# Binder design on the acidic helix face of an antidote protein

The most distinctive residue of this site is an aspartate near the end of a target helix. It carries a negative charge beside two methionines, so a binder here has to satisfy an acid and cover greasy surface at the same time. The target is the addiction module antidote protein from Pseudomonadota, possibly a single domain of it. Antidotes of this kind neutralize a partner toxin.

The binder is a 90-residue minibinder. Every structure here is computed, and each change in binding reflects how a structure prediction model scores that variant's interface; nothing is measured.

Target sequence: MSEQHSPFDSAGLDSLDAIADCLADAFEDGDGAVVGAALKAVSQAPGLGALAAAVGVPREQLGAALASGEFDLDLTLEIMKVVDLHMSGGRSGD

Starting design, the first baseline: NPEAEEEAEEERLAEEVARLLFRRLPRMKPAAALAILFIAGPRGGARVFTALHRLSAGGSPAYERLVRYLRRHPEEMSPELRAAFERLVN

The two are predicted to dock like this:
């Protein structure tokens, strides 16, 4: 049985929605370590290609940026736009 | 002037990131907000913080919480972010 302190699971990040939810949770509830861990998990995720398509960069380039945690403002903005569409707004009033 | 155009574009991008961050800030821990400033890079994070400061001119308890966190953890700021912090908050 998995322990309750694991905030993410790369294997379950198999779609854009799953990735966006993971990052949104990290941005809302996490600290710097949690955010960094979420970014690394996404870099290894089955859904990485979907995120790459959404933000408009090659998959390999996106994976490297996520693993390093070093972005430019362009990539930061595009990732935040993807996450913003899913941040808690999608849960309101189901 | 390509360099002036690039600076203007970076400023525009930082403002957009800051608007998104400002909207979410009441629901974020300060450490998470600092992490976003970090992934934007040293110059990018400082630009985003500067834009966030301007957005907070009308008063923002969430921004004030972030400022208090940064004041208590100056070693977690990049040199560029620290310079912006000292200029704007002091």
């Amino acid at each position: 049985m998995s322990e309750q302190h694991s905030p993410f699971d790369s294997a379950g990040l198999d779609s854009l929605d799953a990735i966006a939810d993971c990052l949104a949770d990290a941005f809302e509830d996490g600290d710097g370590a949690v955010v960094g861990a979420a970014l690394k998990a996404v870099s290894q995720a089955p859904g990485l290609g979907a995120l790459a398509a959404a933000v408009g960069v090659p998959r390999e380039q996106l994976g490297a940026a996520l693993a390093s945690g070093e972005f430019d403002l362009d990539l930061t903005l595009e990732i935040m736009k993807v996450v913003d569409l899913h941040m808690s707004g999608g849960r309101s009033g189901d | 002037n390509p360099e002036a155009e690039e600076e203007a574009e970076e400023e525009r991008l930082a403002e957009e990131v800051a608007r998104l961050l400002f909207r979410r800030l009441p629901r974020m821990k300060p450490a998470a907000a600092l992490a976003i400033l970090f992934i934007a890079g040293p110059r990018g994070g400082a630009r985003v913080f500067t834009a966030l400061h301007r957005l907070s001119a009308g008063g923002s308890p969430a921004y004030e919480r972030l400022v208090r966190y940064l004041r208590r953890h100056p070693e977690e700021m990049s040199p560029e972010l620290r310079a912006a912090f000292e200029r704007l908050v002091n």

The aspartate is the target's Asp84. In the starting model, binder helix 1 runs along the target's Leu73, Leu77, Met80 and Asp84, with Leu20 against the methionine and Arg23 in a salt bridge with the acid. Arg27, Met28 and Lys29 form a loop near the target's Glu28, Phe27 and Asp29. Binder helix 2 then crosses Phe27, Val35, Leu39 and Phe71. Each variant below is compared with the baseline, the best design so far.

## Helix 2 at Asp31 and Phe71

Should A31L and A40L be made together, recognition of the target is predicted to deteriorate badly. The baseline stays. Ala31 touches the target's Asp31, and so does Leu31. Ala40 only grazes Phe71, Leu73 and Thr76, while Leu40 sits firmly on the last two. Meanwhile Leu20 loses Asp84 and Ile36 loses Met80. The larger side chains may push the helices out of register, though the pair can't be separated.

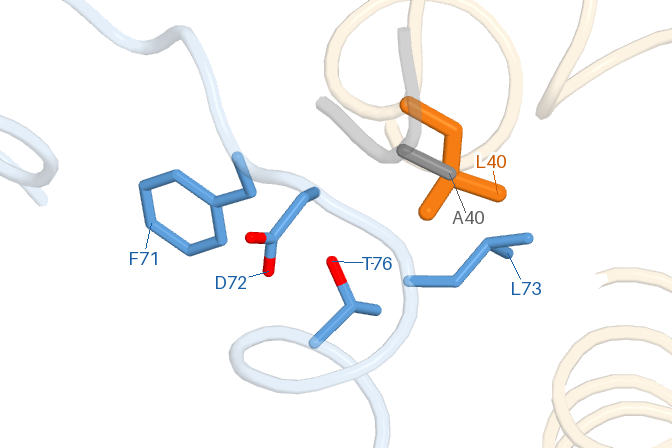
Close-up of A40L (old side chain gray, new one orange, target residues blue) with the target's Phe71, Asp72, Leu73 and Thr76. Throughout, dashed lines are the polar contacts of just the one model drawn; the discussion ignores those that don't recur across predictions.

Three changes are made to the binder: L20G, M28H and I39Y. The predicted outcome for binding is a steep decline, and the baseline is kept. Leu20 covers Met80, Lys81 and Asp84, Met28 lies on Phe27, and Ile39 rests on the target's Leu39 and Phe71 while its backbone hydrogen-bonds with that of Phe71. The model finds no reliable placement for the variant, so its contacts can't be compared. Glycine has no side chain to cover Met80, which is one probable cost.

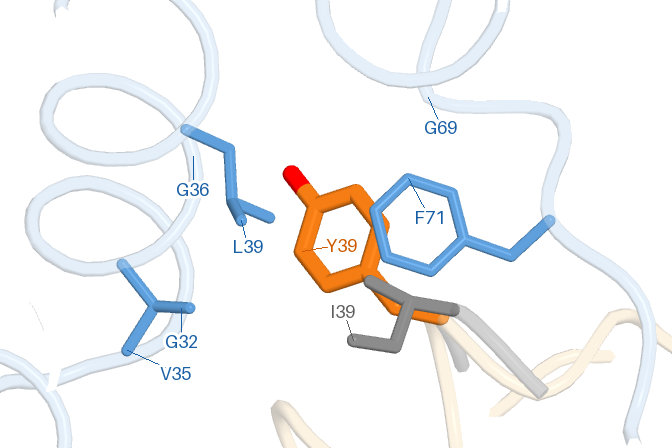
Close-up of I39Y with the target's Gly32, Val35, Gly36, Leu39, Gly69 and Phe71.

## Helix 1 along Leu77, Met80 and Asp84

In the L13Y, L20K, R24I variant, the predicted interaction with the target is greatly weakened, so the baseline holds. Tyr13 keeps Leu73 and Asp74 and adds Leu77. Lys20 gains a salt bridge with Asp84. Arg24 packs against Met87 and hydrogen-bonds to Ser88, whereas Ile24 keeps only Met87. The contact tally looks healthy and doesn't explain the drop. One possibility is that a charged lysine is a poor replacement for leucine beside Met80.

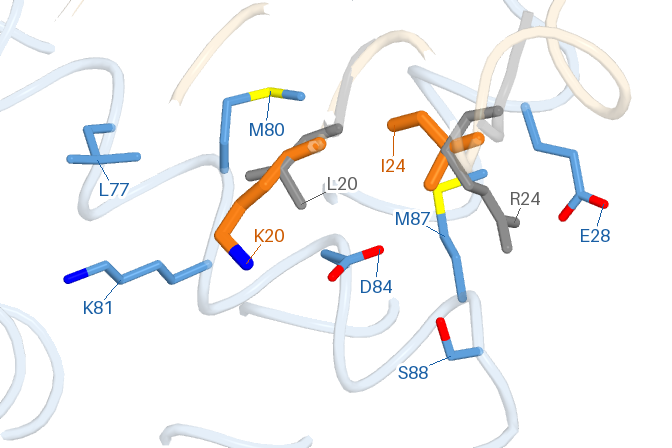
Close-up of L20K and R24I with the target's Glu28, Leu77, Met80, Lys81, Asp84, Met87 and Ser88.

The E16K, R24K, A40F variant shows far poorer predicted binding, and the baseline is unchanged. Glu16 lies against Leu77, Arg24 holds Met87 and Ser88, and Ala40 is a light touch near Thr76. With the changes in place the model gives no dependable pose, so the new contacts are unknown. Phenylalanine is much bulkier than alanine, and crowding at position 40 is a reasonable suspicion.

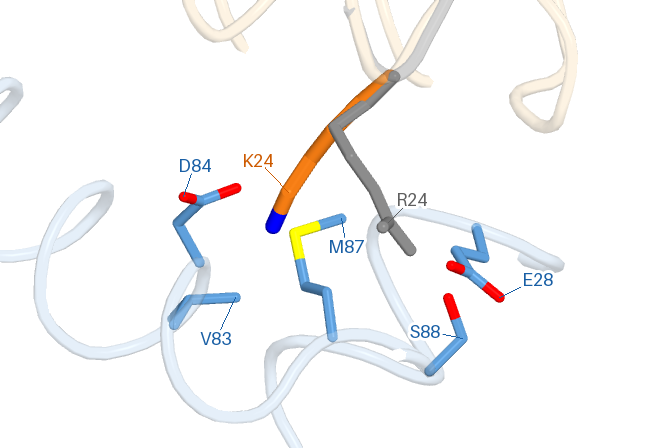
Close-up of R24K, laid onto the earlier design's pose, with the target's Glu28, Val83, Asp84, Met87 and Ser88.

## Helix 2 at Val35 and Leu39

What the A35K, I39L variant does to binding, relative to the baseline, is improve it, according to the prediction. It becomes the new baseline. Ala35 meets only the target's Val35; Lys35 reaches Gly32 as well. Leu39 keeps the target's Leu39 and Phe71, including the backbone hydrogen bond with Phe71, and adds contact with Gly69 and a backbone hydrogen bond to Thr76. Lysine's longer chain probably covers more surface than alanine, but the two changes aren't tested apart.

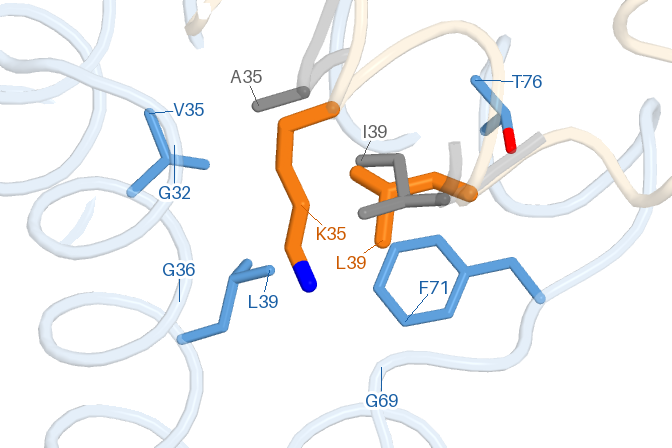
Close-up of I39L and A35K with the target's Gly32, Val35, Gly36, Leu39, Gly69, Phe71 and Thr76.

Should R27N and A40Y be made, recognition of the target is expected to deteriorate sharply. The baseline remains. Arg27 forms a salt bridge with the target's Glu28, and Ala40 packs on Thr76 while its backbone hydrogen-bonds to the same residue. No trustworthy pose emerges for the variant. Asparagine is uncharged and can't replace the salt bridge, which likely accounts for part of the loss.

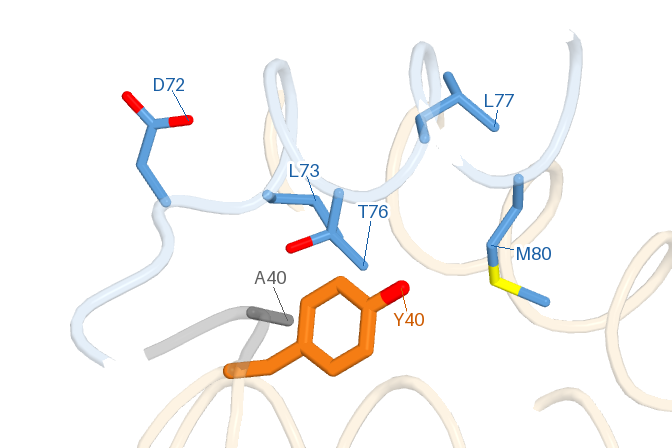
Close-up of A40Y with the target's Asp72, Leu73, Thr76, Leu77 and Met80.

## Helix 1 from Leu73 to Met87

Two changes are made to the binder: L13M and R24M. The predicted outcome for binding is an improvement, and this variant is the new baseline. Met13 keeps Leu73 and Asp74 and adds Leu77. Arg24 has a salt bridge with Asp84 and packs on Met87; Met24 gives up the salt bridge but lies against Met80, Asp84 and Met87. A long, flexible, uncharged chain probably suits the two methionines, and Arg23 still pairs with the acid. Neither change is isolated.

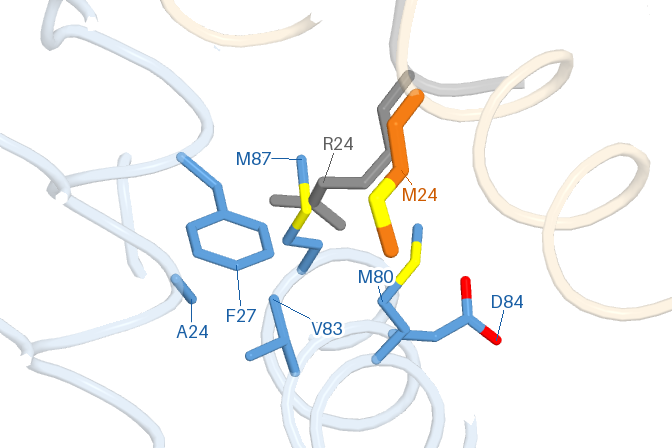
Close-up of R24M with the target's Ala24, Phe27, Met80, Val83, Asp84 and Met87.

In the L20F, L21S variant, the predicted interaction with the target is much weakened, and the baseline stands. Phe20 retains Met80, Lys81 and Asp84 and even adds Leu77. Leu21 packs on Met80, but Ser21 hardly reaches it. Nearby, Met24 loses Asp84 and Ala40 loses Thr76. Serine is small and polar, so it probably makes a weak partner for Met80; whether Phe20 also hurts remains open.

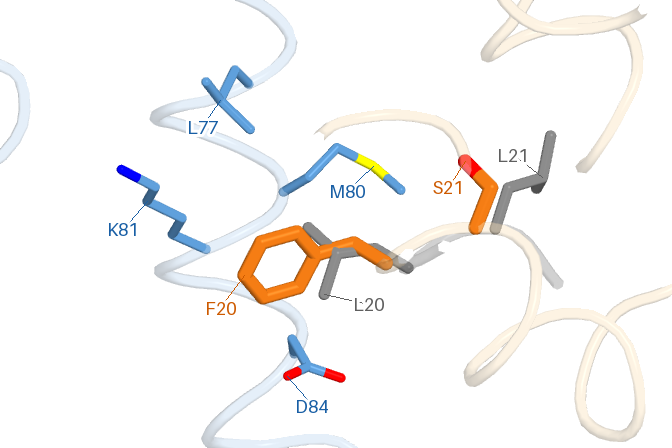
Close-up of L20F and L21S with the target's Leu77, Met80, Lys81 and Asp84.

## The charged positions and the turn

The R23L, K35R variant shows reduced predicted binding, a plain rather than drastic loss, and the baseline is retained. Arg23 makes a salt bridge with Asp84, while Leu23 has no lasting contact with the target. Arg35 touches the same Gly32 and Val35 as Lys35 did. The lost charge pairing at Asp84 is the likelier cause, though the changes come as a pair.

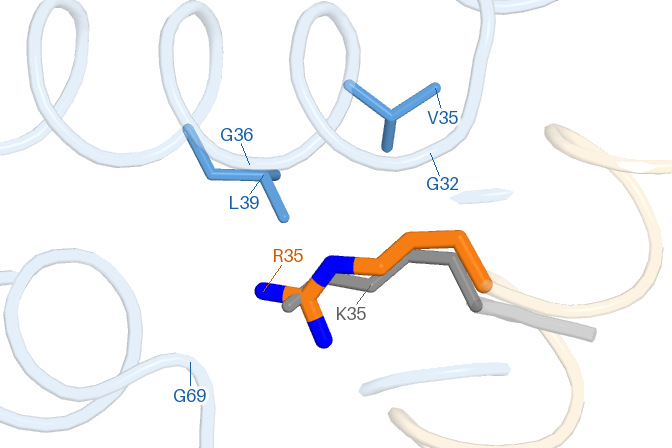
Close-up of K35R with the target's Gly32, Val35, Gly36, Leu39 and Gly69.

What the A32H, G41E variant does to binding, relative to the baseline, is reduce it greatly, by prediction. It isn't carried forward. Ala32 sits on the target's Asp31, and Gly41 lies at the edge of Phe71. The variant has no settled pose to inspect. Histidine is far larger than alanine, so a clash where helix 2 begins is plausible.

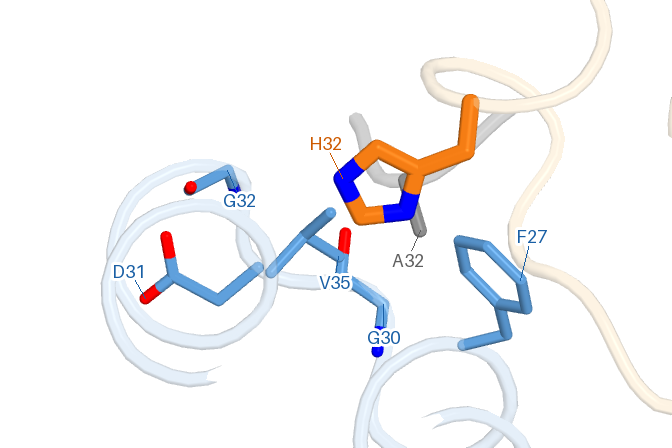
Close-up of A32H with the target's Phe27, Gly30, Asp31, Gly32 and Val35.

Should R27K and K35I be made, recognition of the target is predicted to deteriorate, again by a plain margin. The baseline stays in place. Lys27 lies against Glu28 and Met87, but the model no longer shows the salt bridge that Arg27 makes with Glu28. Ile35 keeps Gly32 and Val35, and Met24 loses Asp84. The missing salt bridge is a fair explanation, since contacts at position 35 hold.

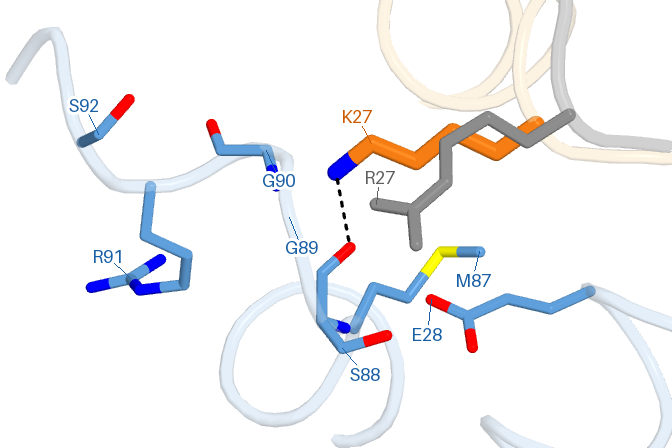
Close-up of R27K with the target's Glu28, Met87, Ser88, Gly89, Gly90, Arg91 and Ser92.

Two changes are made to the binder: L20K and R27Y. The predicted outcome for binding is a severe decline, leaving the baseline as it was. Lys20 again forms a salt bridge with Asp84 and touches Leu77, Met80 and Lys81. Tyr27 only skims Glu28, and Leu39 loses its backbone hydrogen bond with Phe71. Tyrosine has no charge to pair with Glu28, which probably contributes.

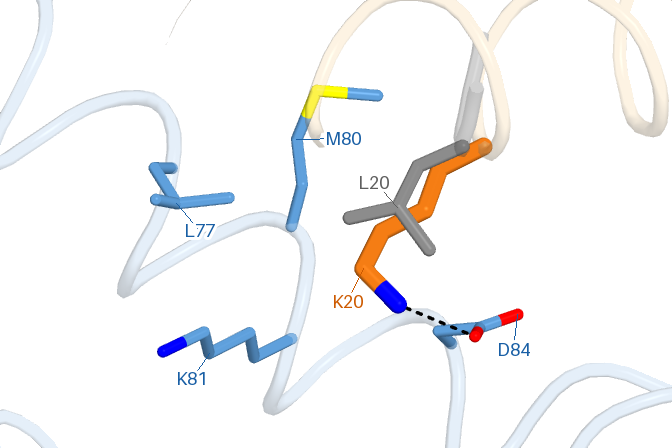
Close-up of L20K with the target's Leu77, Met80, Lys81 and Asp84.

## The nonpolar core between the helices

In the V17K, I36V variant, the predicted interaction with the target is weakened by a large margin. The baseline is kept. Val17 covers Leu77 and Met80, and Ile36 covers Phe27 and Met80. The model can't place the variant reliably. A charged lysine in the middle of this nonpolar patch is the probable problem, since valine is a mild substitute for isoleucine.

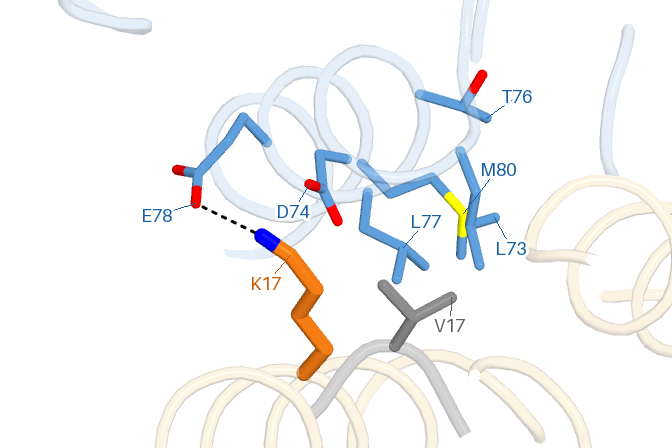
Close-up of V17K with the target's Leu73, Asp74, Thr76, Leu77, Glu78 and Met80.

The L20K, M24G, L39F variant shows far weaker predicted binding, and the baseline doesn't move. Lys20 pairs with Asp84 but loses Lys81. Gly24 has no steady contact where Met24 covers Met80, Asp84 and Met87. Phe39 trades Gly69 for Val35 and keeps its backbone bonds. Glycine's missing side chain likely leaves the methionines exposed, but three changes share the result.

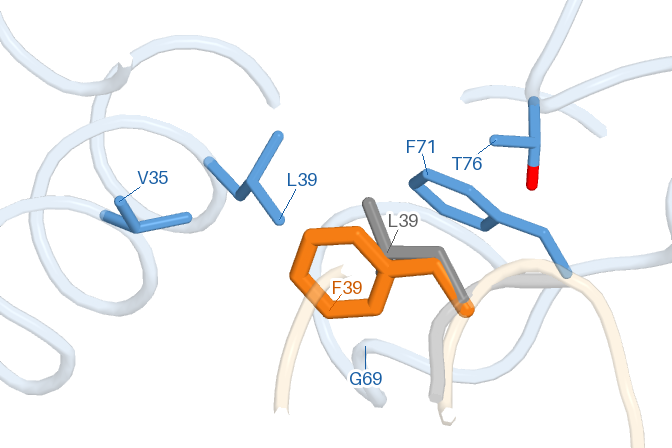
Close-up of L39F with the target's Val35, Leu39, Gly69, Phe71 and Thr76.

What the E16W, A40H variant does to binding, relative to the baseline, is reduce it heavily, by prediction. The baseline is untouched. Glu16 rests on Leu77, and Ala40 packs on Thr76 with a backbone hydrogen bond to it. No firm pose is available for the variant. Both new side chains are much larger than the old ones, so crowding is a possible cause.

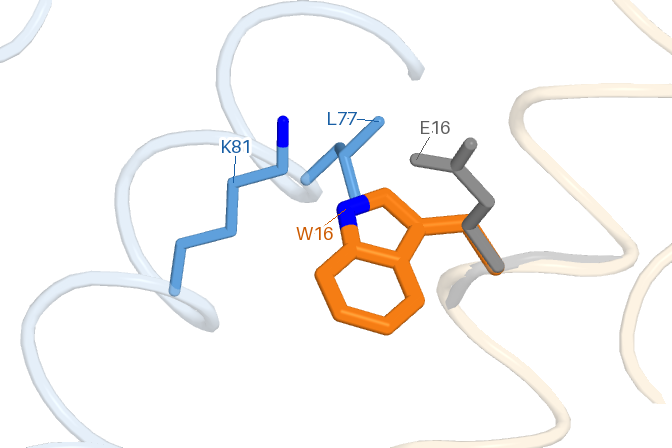
Close-up of E16W, laid onto the earlier design's pose, with the target's Leu77 and Lys81.

Should L21M and A40W be made, recognition of the target is predicted to deteriorate strongly. The baseline persists. Met21 stays on Met80 just as Leu21 does. Trp40 touches Leu73, Thr76 and Met80, but Val17 loses Met80 and the backbone hydrogen bonds from Ala40 and Leu39 to Thr76 disappear. The bulk of tryptophan probably disturbs the close approach of helix 2.

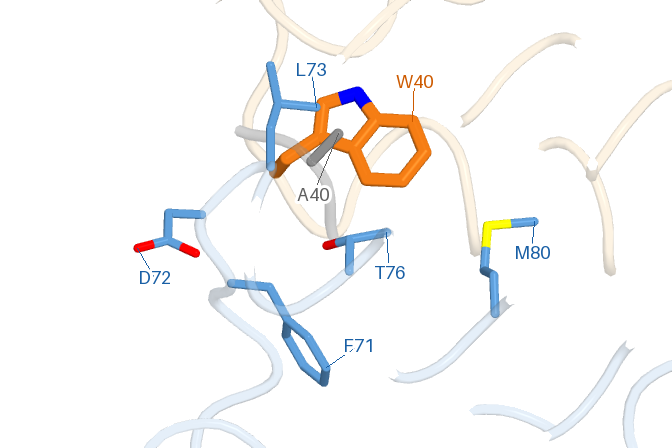
Close-up of A40W with the target's Phe71, Asp72, Leu73, Thr76 and Met80.

Three changes are made to the binder: M13A, A31F and I36F. The predicted outcome for binding is a large decline, so the baseline survives. Ala13 keeps only Leu73, losing Asp74 and Leu77. Phe31 adds Gly30 to Asp31, and Phe36 keeps Phe27 and Met80. Arg27 switches its salt bridge from Glu28 to Asp84. Alanine is probably too short to cover what Met13 covers, though the bulkier rings may matter too.

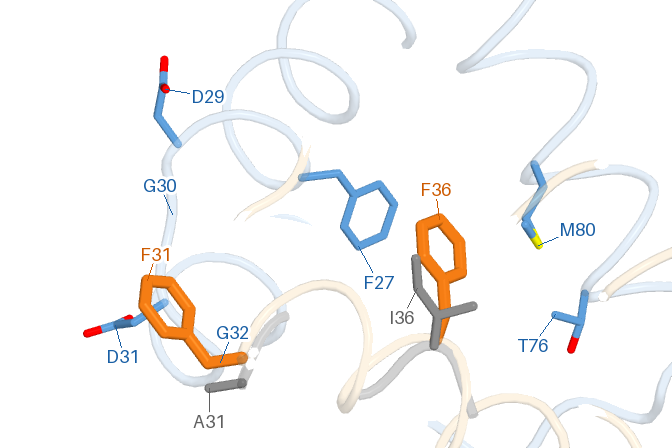
Close-up of I36F and A31F with the target's Phe27, Asp29, Gly30, Asp31, Gly32, Thr76 and Met80.

## Leu73, and positions away from the target

In the M13L, F38D, L55R variant, the predicted interaction with the target is strengthened, and this variant becomes the baseline. Leu13, the starting residue, returns to Leu73 and Asp74 without Leu77. Positions 38 and 55 have no steady target contact before or after, and Leu39 loses its backbone bond to Thr76. The contacts don't explain the gain. Charged side chains may simply suit positions 38 and 55 better if they face water.

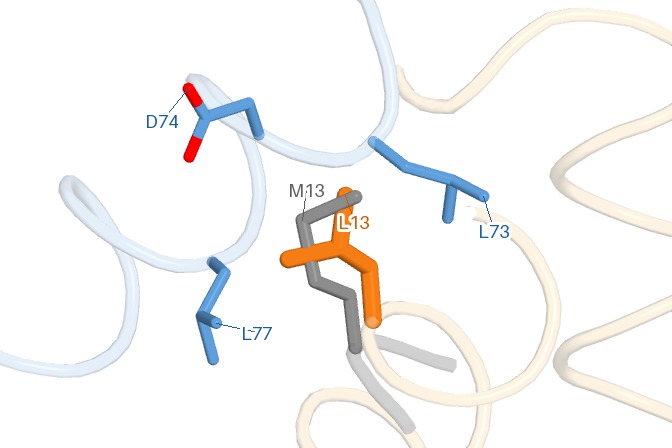
Close-up of M13L with the target's Leu73, Asp74 and Leu77.

The L21W, I36W variant shows much reduced predicted binding, and the baseline is retained. Trp21 stays on Met80, and Trp36 adds Thr76 and Ile79 to Phe27 and Met80. Elsewhere, Ala14 loses Leu73 and Met24 loses Met87. Two large rings probably force the helices to shift, so local gains are paid for at the edges.

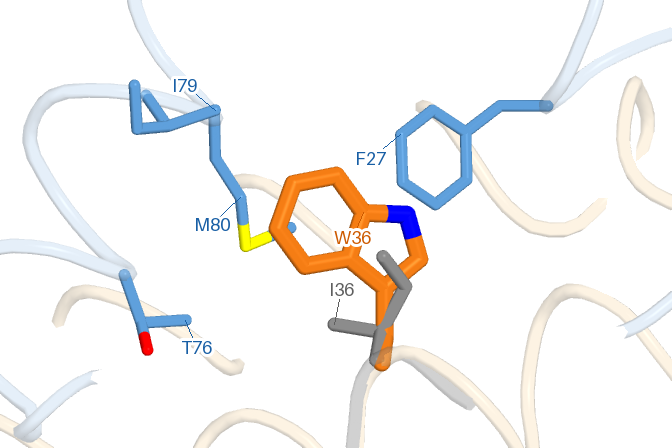
Close-up of I36W with the target's Phe27, Thr76, Ile79 and Met80.

## The final design

The best design is the M13L, F38D, L55R variant. It differs from the start by R24M, A35K, F38D, I39L and L55R, and its predicted binding is far better than the starting design's.

Final design: NPEAEEEAEEERLAEEVARLLFRMLPRMKPAAALKILDLAGPRGGARVFTALHRRSAGGSPAYERLVRYLRRHPEEMSPELRAAFERLVN

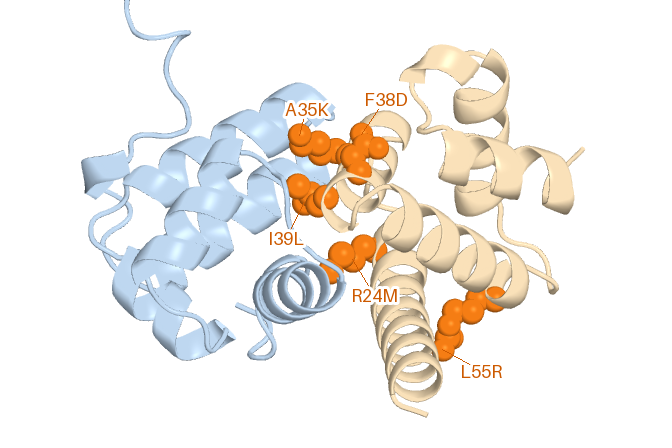
The whole final complex, target pale blue and binder pale orange, with the side chains that differ from the start as orange spheres.

## What this target wants from a binder

The predictions favor a nonpolar helix 1 with a few well-placed charges. Leu20, Leu21 and Val17 cover Met80 and its neighbors. Lysine at 20 appears in three variants that fall far, despite its salt bridge with Asp84, so that acid seems better served by Arg23. Position 24 favors methionine, which is long, flexible and uncharged; isoleucine, lysine and glycine all occur in poor combinations. Position 13 accepts leucine or methionine, while tyrosine and alanine appear only in losing sets.

At the turn, Arg27 is best left to pair with Glu28: asparagine, lysine and tyrosine all coincide with losses. On helix 2, position 39 favors leucine over the aromatic rings tried, and position 35 favors a long chain such as lysine over Gly32 and Val35. Ile36 does better than valine, phenylalanine or tryptophan in the sets tested. Position 40 calls for something small, since all five larger residues tried there accompany large losses, and Ala31 and Ala32 point the same way on thinner evidence.

Most changes are made in company, so these are leanings rather than isolated effects. The broad caution is that extra contacts from a bulky or charged side chain don't guarantee a better predicted interface if neighboring contacts slip.